Substitutions in a minibinder against a bacterial DUF3883 domain-containing protein

The target is a bacterial DUF3883 domain-containing protein: MNPLAVIKAKRQHLARMANQSGALGELSALADMEHWVPRPRGVGLKVLLSALSETGVVIKGSSFDAIAFPTSEQIDFTNHVAVRTALPRMTFIEIKTANQERVRPGFTGFFFALTEGEIAASDALKERHRVALYNNVSGELLLTSVPEILARTKSMNWQLSVQL

The starting binder is: SDREEKYYKLFYNIAKKEGGDKLSEGDVIDIALQMAKVAEDKLEWADEQGISEEDIKPVLIEEALQFIKAYIENL

Modelled complex:
């Protein structure tokens, strides 16, 4: 499944109650060179996170929305051996969509949130965690990362919750 | 997830109410989607710590209100 189809499916799932119209823009050349699958749900997600944990990588299930592969792969995410074998080829993709008219080319002016889980996943996975910015108004898609976002950020607002 | 969808609906309504005429429908949707993701991140942490959803929910709502305020200030 191409990246734009995954983005559309995620938006349709969450926006059903909001009566949101999703417009698909043109696929970028980067999106045409990769194969994405949606984040597994239920047992498949649990198997994936367990397989990651066996390699010393612990991430929250909410830290990504899709998995990118270099080539088309069909993986049974309920099969631990299959998932464990495919792990080195997986890139974990967080998708941030913009419906803000003020967002300009290159996502200048985009105001959005990064979660603690997404930042931690980027730190744990390094180059294997990426952030896809998708402009639902213009159809622009930019594949970036948490470090690249932070390097270009104009301002940040942090809130920390604690339990003693 | 059903939980993420629940919080999307909650934050959509909060953003609609707090934004009034200042926020377009696109703004409200963006806020709701992002705050639902933020809420799920905190809820996963709360699950690990044994903190009930009822106990953390006021924190999630306050975080959403602060994001909406900042969002409006950056229009």
């Amino acid at each position: 499944m191409n990246p734009l189809a995954v983005i559309k499916a995620k938006r349709q799932h969450l926006a059903r109650m909001a009566n949101q119209s999703g417009a698909l823009g043109e696929l970028s050349a980067l999106a045409d060179m990769e194969h994405w699958v949606p984040r597994p749900r239920g047992v498949g997600l649990k198997v994936l996170l367990s397989a990651l944990s066996e390699t010393g990588v612990v991430i929250k299930g909410s830290s990504f929305d899709a998995i990118a592969f270099p080539t088309s792969e069909q993986i049974d995410f309920t099969n631990h051996v299959a998932v464990r074998t495919a792990l080195p080829r997986m890139t974990f993709i967080e998708i941030k969509t913009a419906n803000q008219e003020r967002v300009r080319p290159g996502f200048t002016g985009f105001f959005f949130a990064l979660t603690e889980g997404e930042i931690a996943a980027s730190d744990a996975l390094k180059e294997r965690h990426r952030v896809a910015l998708y402009n639902n108004v213009s159809g622009e898609l930019l594949l970036t990362s948490v470090p690249e976002i932070l390097a270009r950020t104009k301002s940040m607002n942090w809130q920390l919750s604690v339990q003693l | 997830s059903d939980r993420e969808e629940k919080y999307y609906k909650l934050f959509y309504n909060i953003a609609k109410k707090e934004g009034g005429d200042k926020l377009s429908e696109g703004d409200v949707i963006d806020i709701a989607l992002q705050m639902a993701k933020v809420a799920e991140d905190k809820l996963e942490w709360a699950d690990e710590q044994g903190i009930s959803e009822e106990d953390i929910k006021p924190v999630l709502i306050e975080e959403a209100l602060q994001f909406i305020k900042a969002y409006i200030e950056n229009l």

Every structure and binding outcome here is computed, and none has been measured.

Following Q34->S and F67->Y, how does the binder compare with the starting design? It is predicted to bind far better, and both substitutions are carried forward. On helix 2, the shorter serine gives up glutamine's hydrogen bond to the backbone of target A113. On helix 3, tyrosine lies against target F111, F112 and A113, as phenylalanine does. A smaller residue at 34 may leave the ring more room on this hydrophobic patch, but neither substitution can be credited alone.

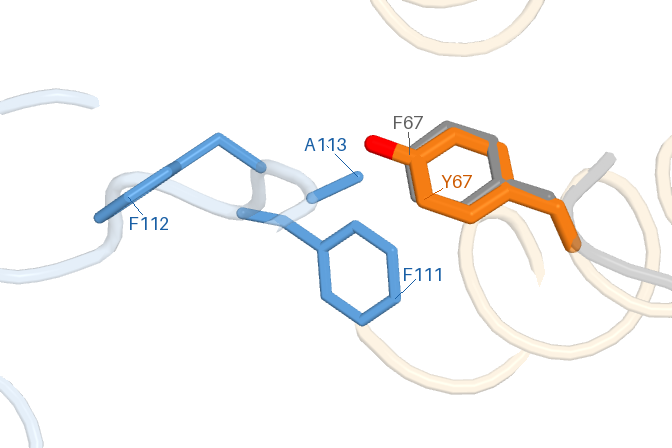
F67->Y is shown with the old side chain in gray, the new one in orange, and target F111, F112 and A113 in blue. In every panel, a dashed line is a polar contact in that particular model; the text follows the consensus of the predictions, so the two can differ.

Where does the variant with M35->Y and E63->W land relative to the best design so far? Far below it in predicted binding, so it is dropped. Binder Y35 hydrogen-bonds to target Q159, and W63 spreads over target Q159, L160 and S161, losing glutamate's hydrogen bond to S161. Binder Y67 also loses contact with target F112, suggesting that the added bulk disturbs the neighbouring fit.

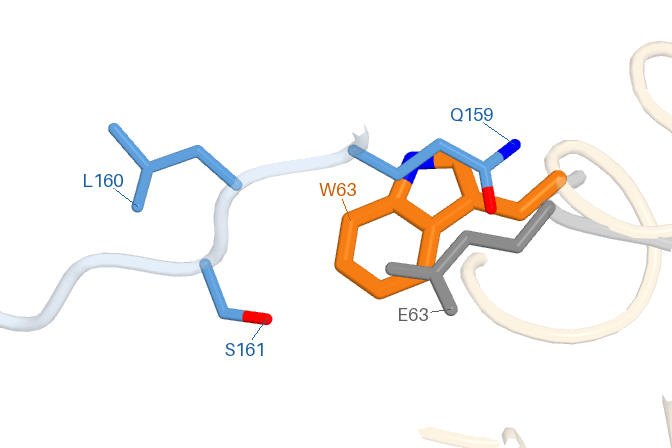
E63->W is shown beside target Q159, L160 and S161.

Would the K37->I variant bind more weakly than the best design so far, or more strongly? More weakly, the prediction says, so lysine stays. From helix 2, K37 forms salt bridges with target D65 and E94 and a hydrogen bond to the backbone of target S62. Isoleucine only rests against target T115, probably leaving the acidic cluster short of a partner.

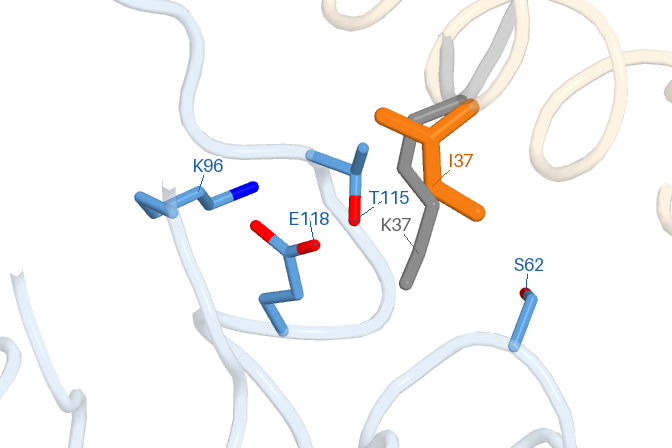
K37->I is shown near target S62, K96, T115 and E118, with the old binder laid onto the new pose.

Do I51->Q and A70->N push the binder's affinity up or down? Up, as modelled, and both are kept. Loop residue 51 lets go of target Q163, while N70 on helix 3 gains a hydrogen bond to target N157. The binder also shifts, so that its W45 and E48 engage target K60 in place of its D41. The gain may come from the new bond, the new seating or both.

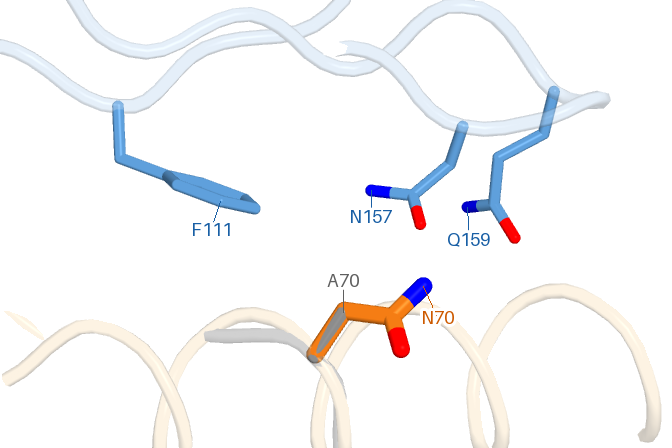
A70->N is shown near target F111, N157 and Q159, with the old binder laid onto the new pose.

Following Y71->M and N74->L, how does the binder compare with the best design so far? It is predicted to bind comparably, and the pair is not adopted. These helix 3 positions lose their hydrogen bonds to target Q100, R102 and Q163, but both still touch target F111. Hydrophobic contact with that ring may offset the polar losses.

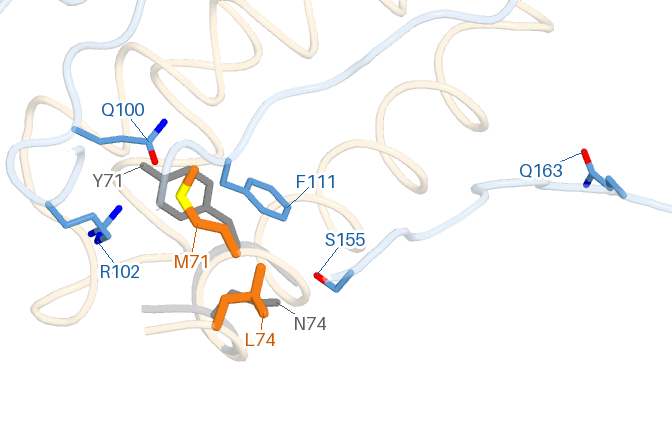
Y71->M and N74->L are shown with target Q100, R102, F111, S155 and Q163.

Where does the variant with D30->R and E48->L land relative to the best design so far? Far below it, by prediction, and it is discarded. Binder D30, on helix 2, hydrogen-bonds to the backbone and side chains of target N99 and Q100, whereas the longer arginine bonds to the backbone of target T97. Leucine at 48 cannot keep the salt bridge to target K60. Either loss could be costly, and this round does not separate them.

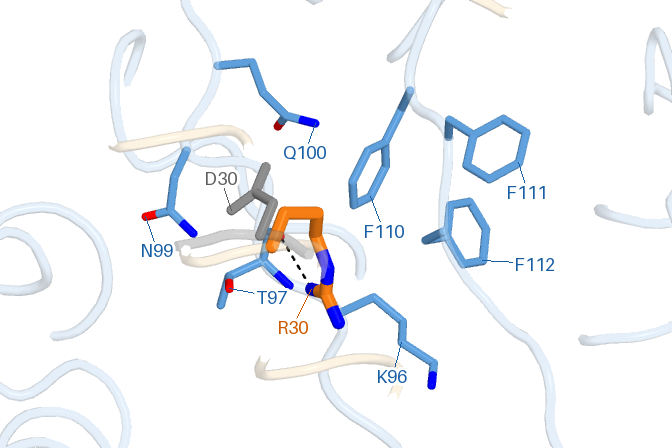
D30->R is shown among target T97, N99, Q100 and F110.

Would the F11->M variant bind more weakly than the best design so far, or more strongly? Probably neither, as the two are computed to be roughly equal, and F11 stays. Neither side chain at this helix 1 position makes lasting contact with the target, which likely explains the indifference.

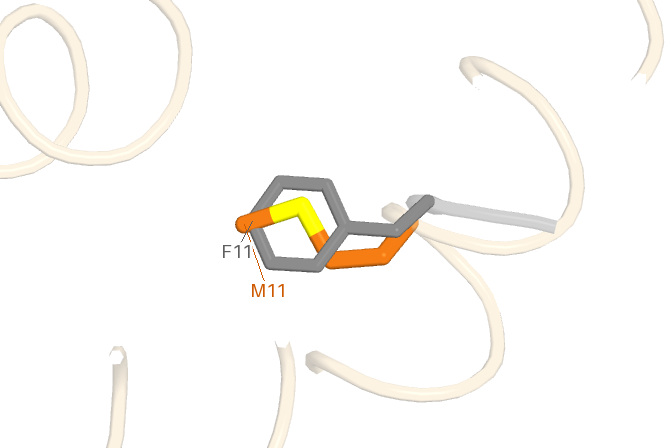
F11->M is shown with no target residue close enough to draw.

Do D30->L and Y67->I push affinity up or down? Sharply down, in the prediction, and neither is kept. The binder can no longer be placed reliably, so its new contacts are unknown. Leucine cannot supply aspartate's hydrogen bonds to target N99 and Q100, and isoleucine lacks the ring that covers target F111 and F112, so both are plausible causes.

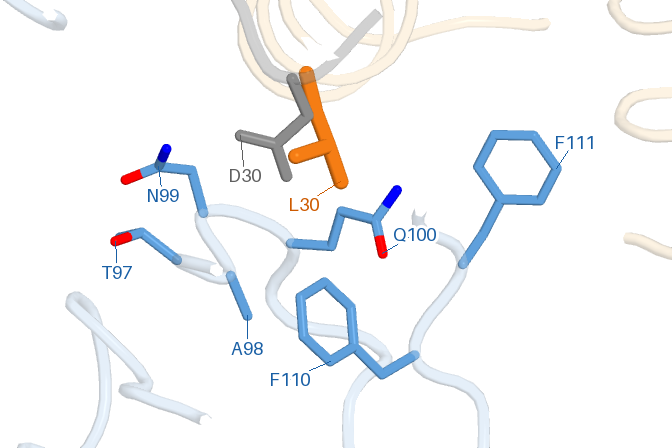
D30->L is shown near target A98, N99 and Q100.

Following D41->F and Y71->W, how does the binder compare with the best design so far? It is predicted to bind worse, and the pair is set aside. On helix 2, F41 touches target K60, T115, E116 and G117 but loses aspartate's hydrogen bond to the G117 backbone. Binder W71 loses tyrosine's hydrogen bond to target Q100 and its contact with target R102. The extra aromatic surface apparently fails to repay these losses.

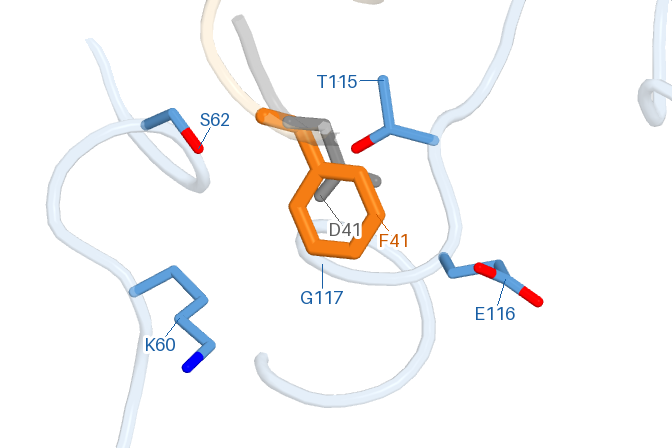
D41->F is shown with target K60, T115, E116 and G117.

Where does the K9->H variant land relative to the best design so far? On par in modelled binding, so K9 remains. Histidine gives this helix 1 position a contact with target M17, where lysine has no steady partner, while binder W45 loses touch with target K60. These changes seem either minor or offsetting.

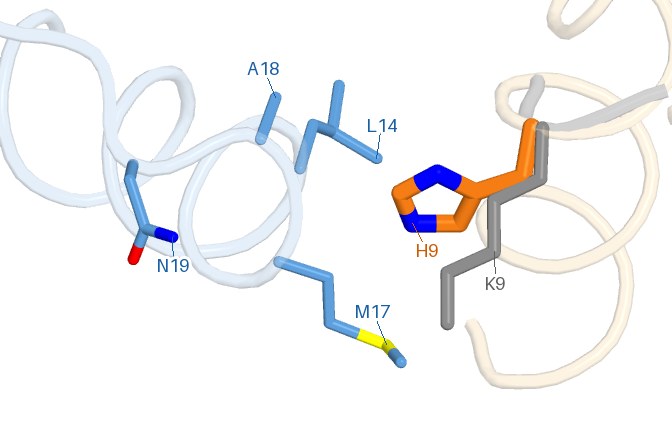
K9->H is shown beside target L14, M17, A18 and N19.

Would the variant with E25->Y and E40->N bind more weakly than the best design so far, or more strongly? It is expected to be roughly equal, and it is not taken up. On helix 2, position 25 has no stable target contact either way, and position 40 only grazes target S62. A salt bridge appears between binder K42 and target E116, without evident net benefit.

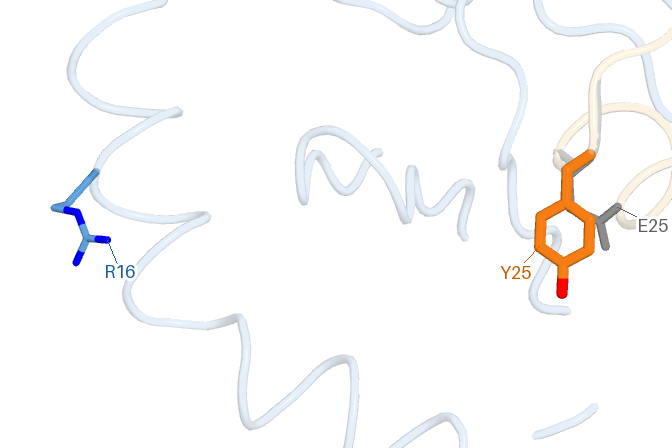
E25->Y is shown with target R16.

Does E4->R push the binder's affinity up or down? Up, according to the prediction, and it is carried forward. Glutamate on helix 1 has no steady partner, whereas arginine forms a salt bridge with target D65, despite lying near the positive target R39. Binder K37 also gains a salt bridge to target E118. The acidic cluster appears to welcome another positive charge.

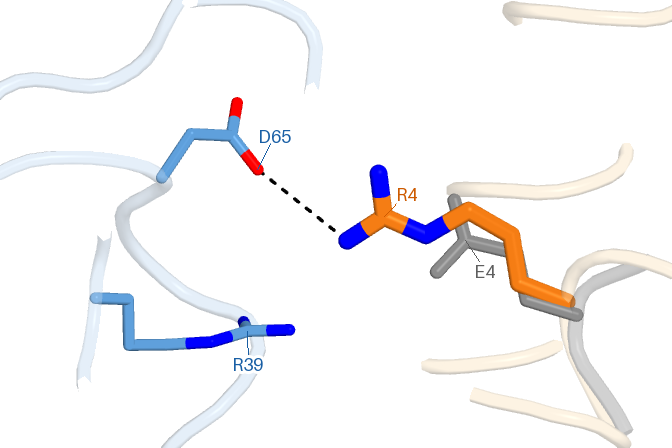
E4->R is shown with target R39 and D65.

Following F11->M and N74->S, how does the binder compare with the best design so far? Its computed binding is comparable, and neither substitution is retained. Position 11 still has no steady contact. Binder S74 preserves the backbone hydrogen bond to target R102 and the contact with target F111, and adds a side-chain bond to R102, so it seems an adequate stand-in for asparagine.

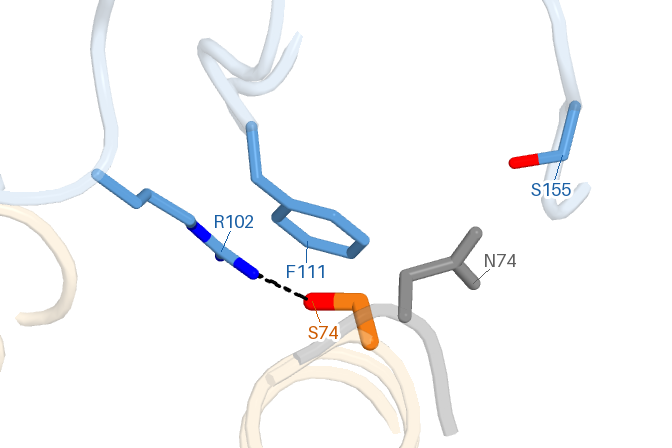
N74->S is shown near target R102, F111 and S155.

Where does the variant with I29->A and K37->Y land relative to the best design so far? Far below it in predicted affinity, so it is dropped. Tyrosine hydrogen-bonds to target D65 but, being neutral, cannot replace lysine's salt bridges to target D65, E94 and E118. Binder A29 loses only a glancing contact with target N99. The lost charge is the likelier cause, in line with K37->I, though the alanine may contribute.

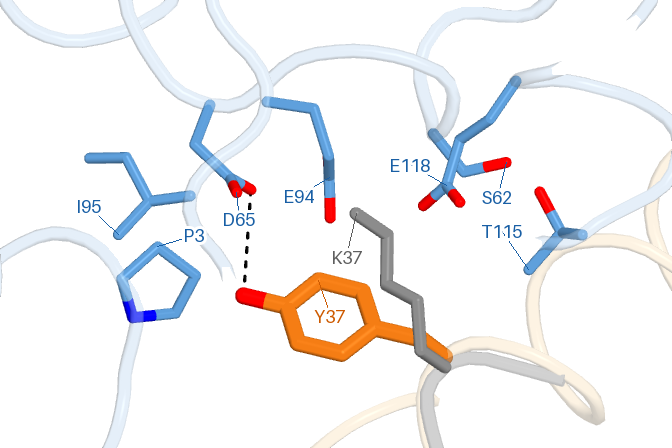
K37->Y is shown among target S62, D65, E94, T115 and E118.

With R4 now in the binder, would F11->M alone make binding weaker or stronger? Probably neither, since the prediction is about level with the best design so far, which keeps F11. Once again, neither phenylalanine nor methionine holds on to any target residue.

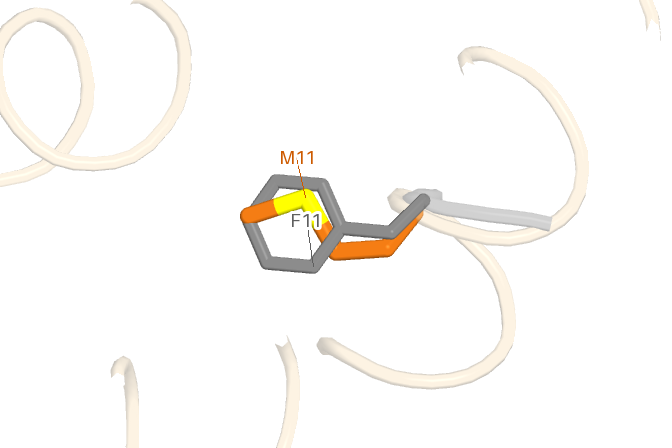
F11->M is shown, with the target too distant for any residue to be drawn.

Do D30->E and E40->K push affinity up or down? Far down, as computed, and both are rejected. No trustworthy placement of the binder emerges, so contacts cannot explain the result. Glutamate keeps the charge at 30 but may be too long for the target loop at N99 and Q100. The charge reversal at 40, beside target S62, could also be responsible.

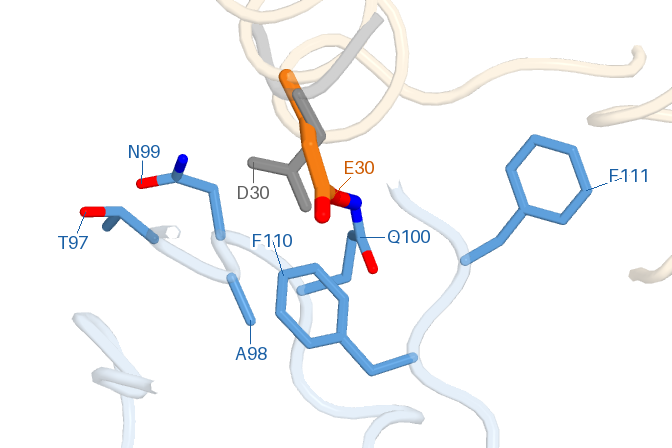
D30->E is shown near target A98, N99 and Q100.

Following R4->Q, how does the binder compare with the best design so far? It is predicted to bind worse, so arginine stays. Neutral glutamine loses the salt bridge to target D65 and finds no lasting replacement. This suggests that the benefit of E4->R comes from adding arginine, beyond simply removing a negative charge.

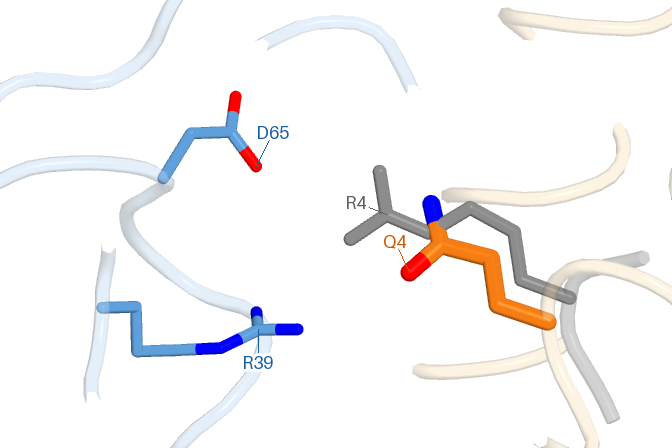
R4->Q is shown with target R39 and D65.

Where does the variant with E63->R and Y67->R land relative to the best design so far? Far below it in modelled binding, and it is discarded. Both arginines merely brush target Q159. Position 63 loses its backbone hydrogen bond to that residue, and position 67 leaves target F111, F112 and A113, a hydrophobic patch that probably suits a charged side chain poorly.

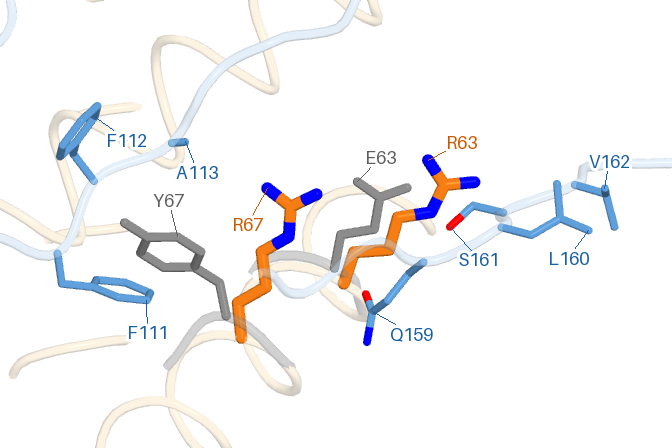
Y67->R and E63->R are shown with target F111, F112, A113, Q159 and S161.

Would the Y67->I variant bind more weakly than the best design so far, or more strongly? Much more weakly, by prediction, so tyrosine stays. Its ring spans target F111, F112, A113 and Q159, while isoleucine reaches only F111, and binder E44 and N74 lose hydrogen bonds too. Hydrophobicity alone appears insufficient here without the reach and flat face of a ring.

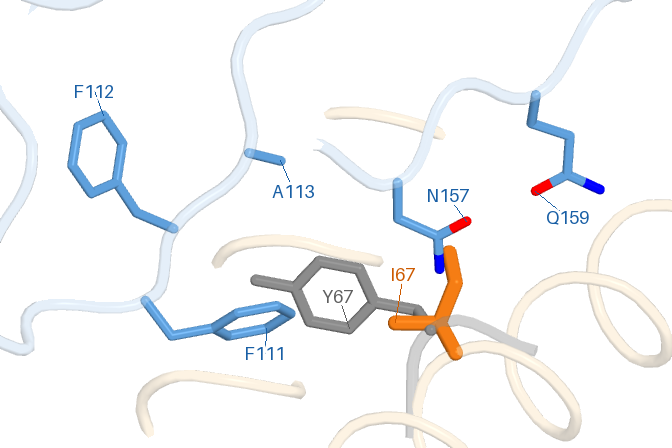
Y67->I is shown beside target F111, F112, A113, N157 and Q159.

The best design overall, predicted to bind far better than the start, carries E4->R, Q34->S, I51->Q, F67->Y and A70->N: SDRREKYYKLFYNIAKKEGGDKLSEGDVIDIALSMAKVAEDKLEWADEQGQSEEDIKPVLIEEALQYIKNYIENL

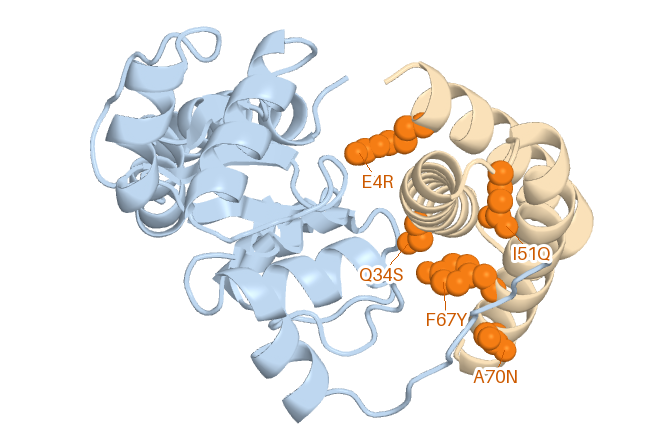
The whole final complex is shown with the target in pale blue, the binder in pale orange and the side chains that differ from the start as orange spheres.

Against this target, the predictions favor an aromatic ring at binder position 67, lying across target F111, F112 and A113. They also favor positive charge facing the acidic cluster, with lysine at 37 for target D65, E94 and E118, and arginine at 4 for target D65. Single substitutions support each of these preferences. Aspartate at 30, hydrogen-bonded to target N99 and Q100, also looks important, although every replacement comes with a second substitution. A small serine at 34 is favored together with tyrosine at 67, and glutamine at 51 together with asparagine at 70. Binder E44, W45 and E48 complete the modelled interface around target K60.

Binder positions 9, 11, 25 and 74 tolerate the changes tried without clear gain. The predictions argue against removing the positive charge at 4 or 37, giving up the ring at 67 or replacing the short acid at 30. They also disfavor the paired bulky aromatics at 35 and 63 or at 41 and 71, which make new contacts at the expense of existing ones.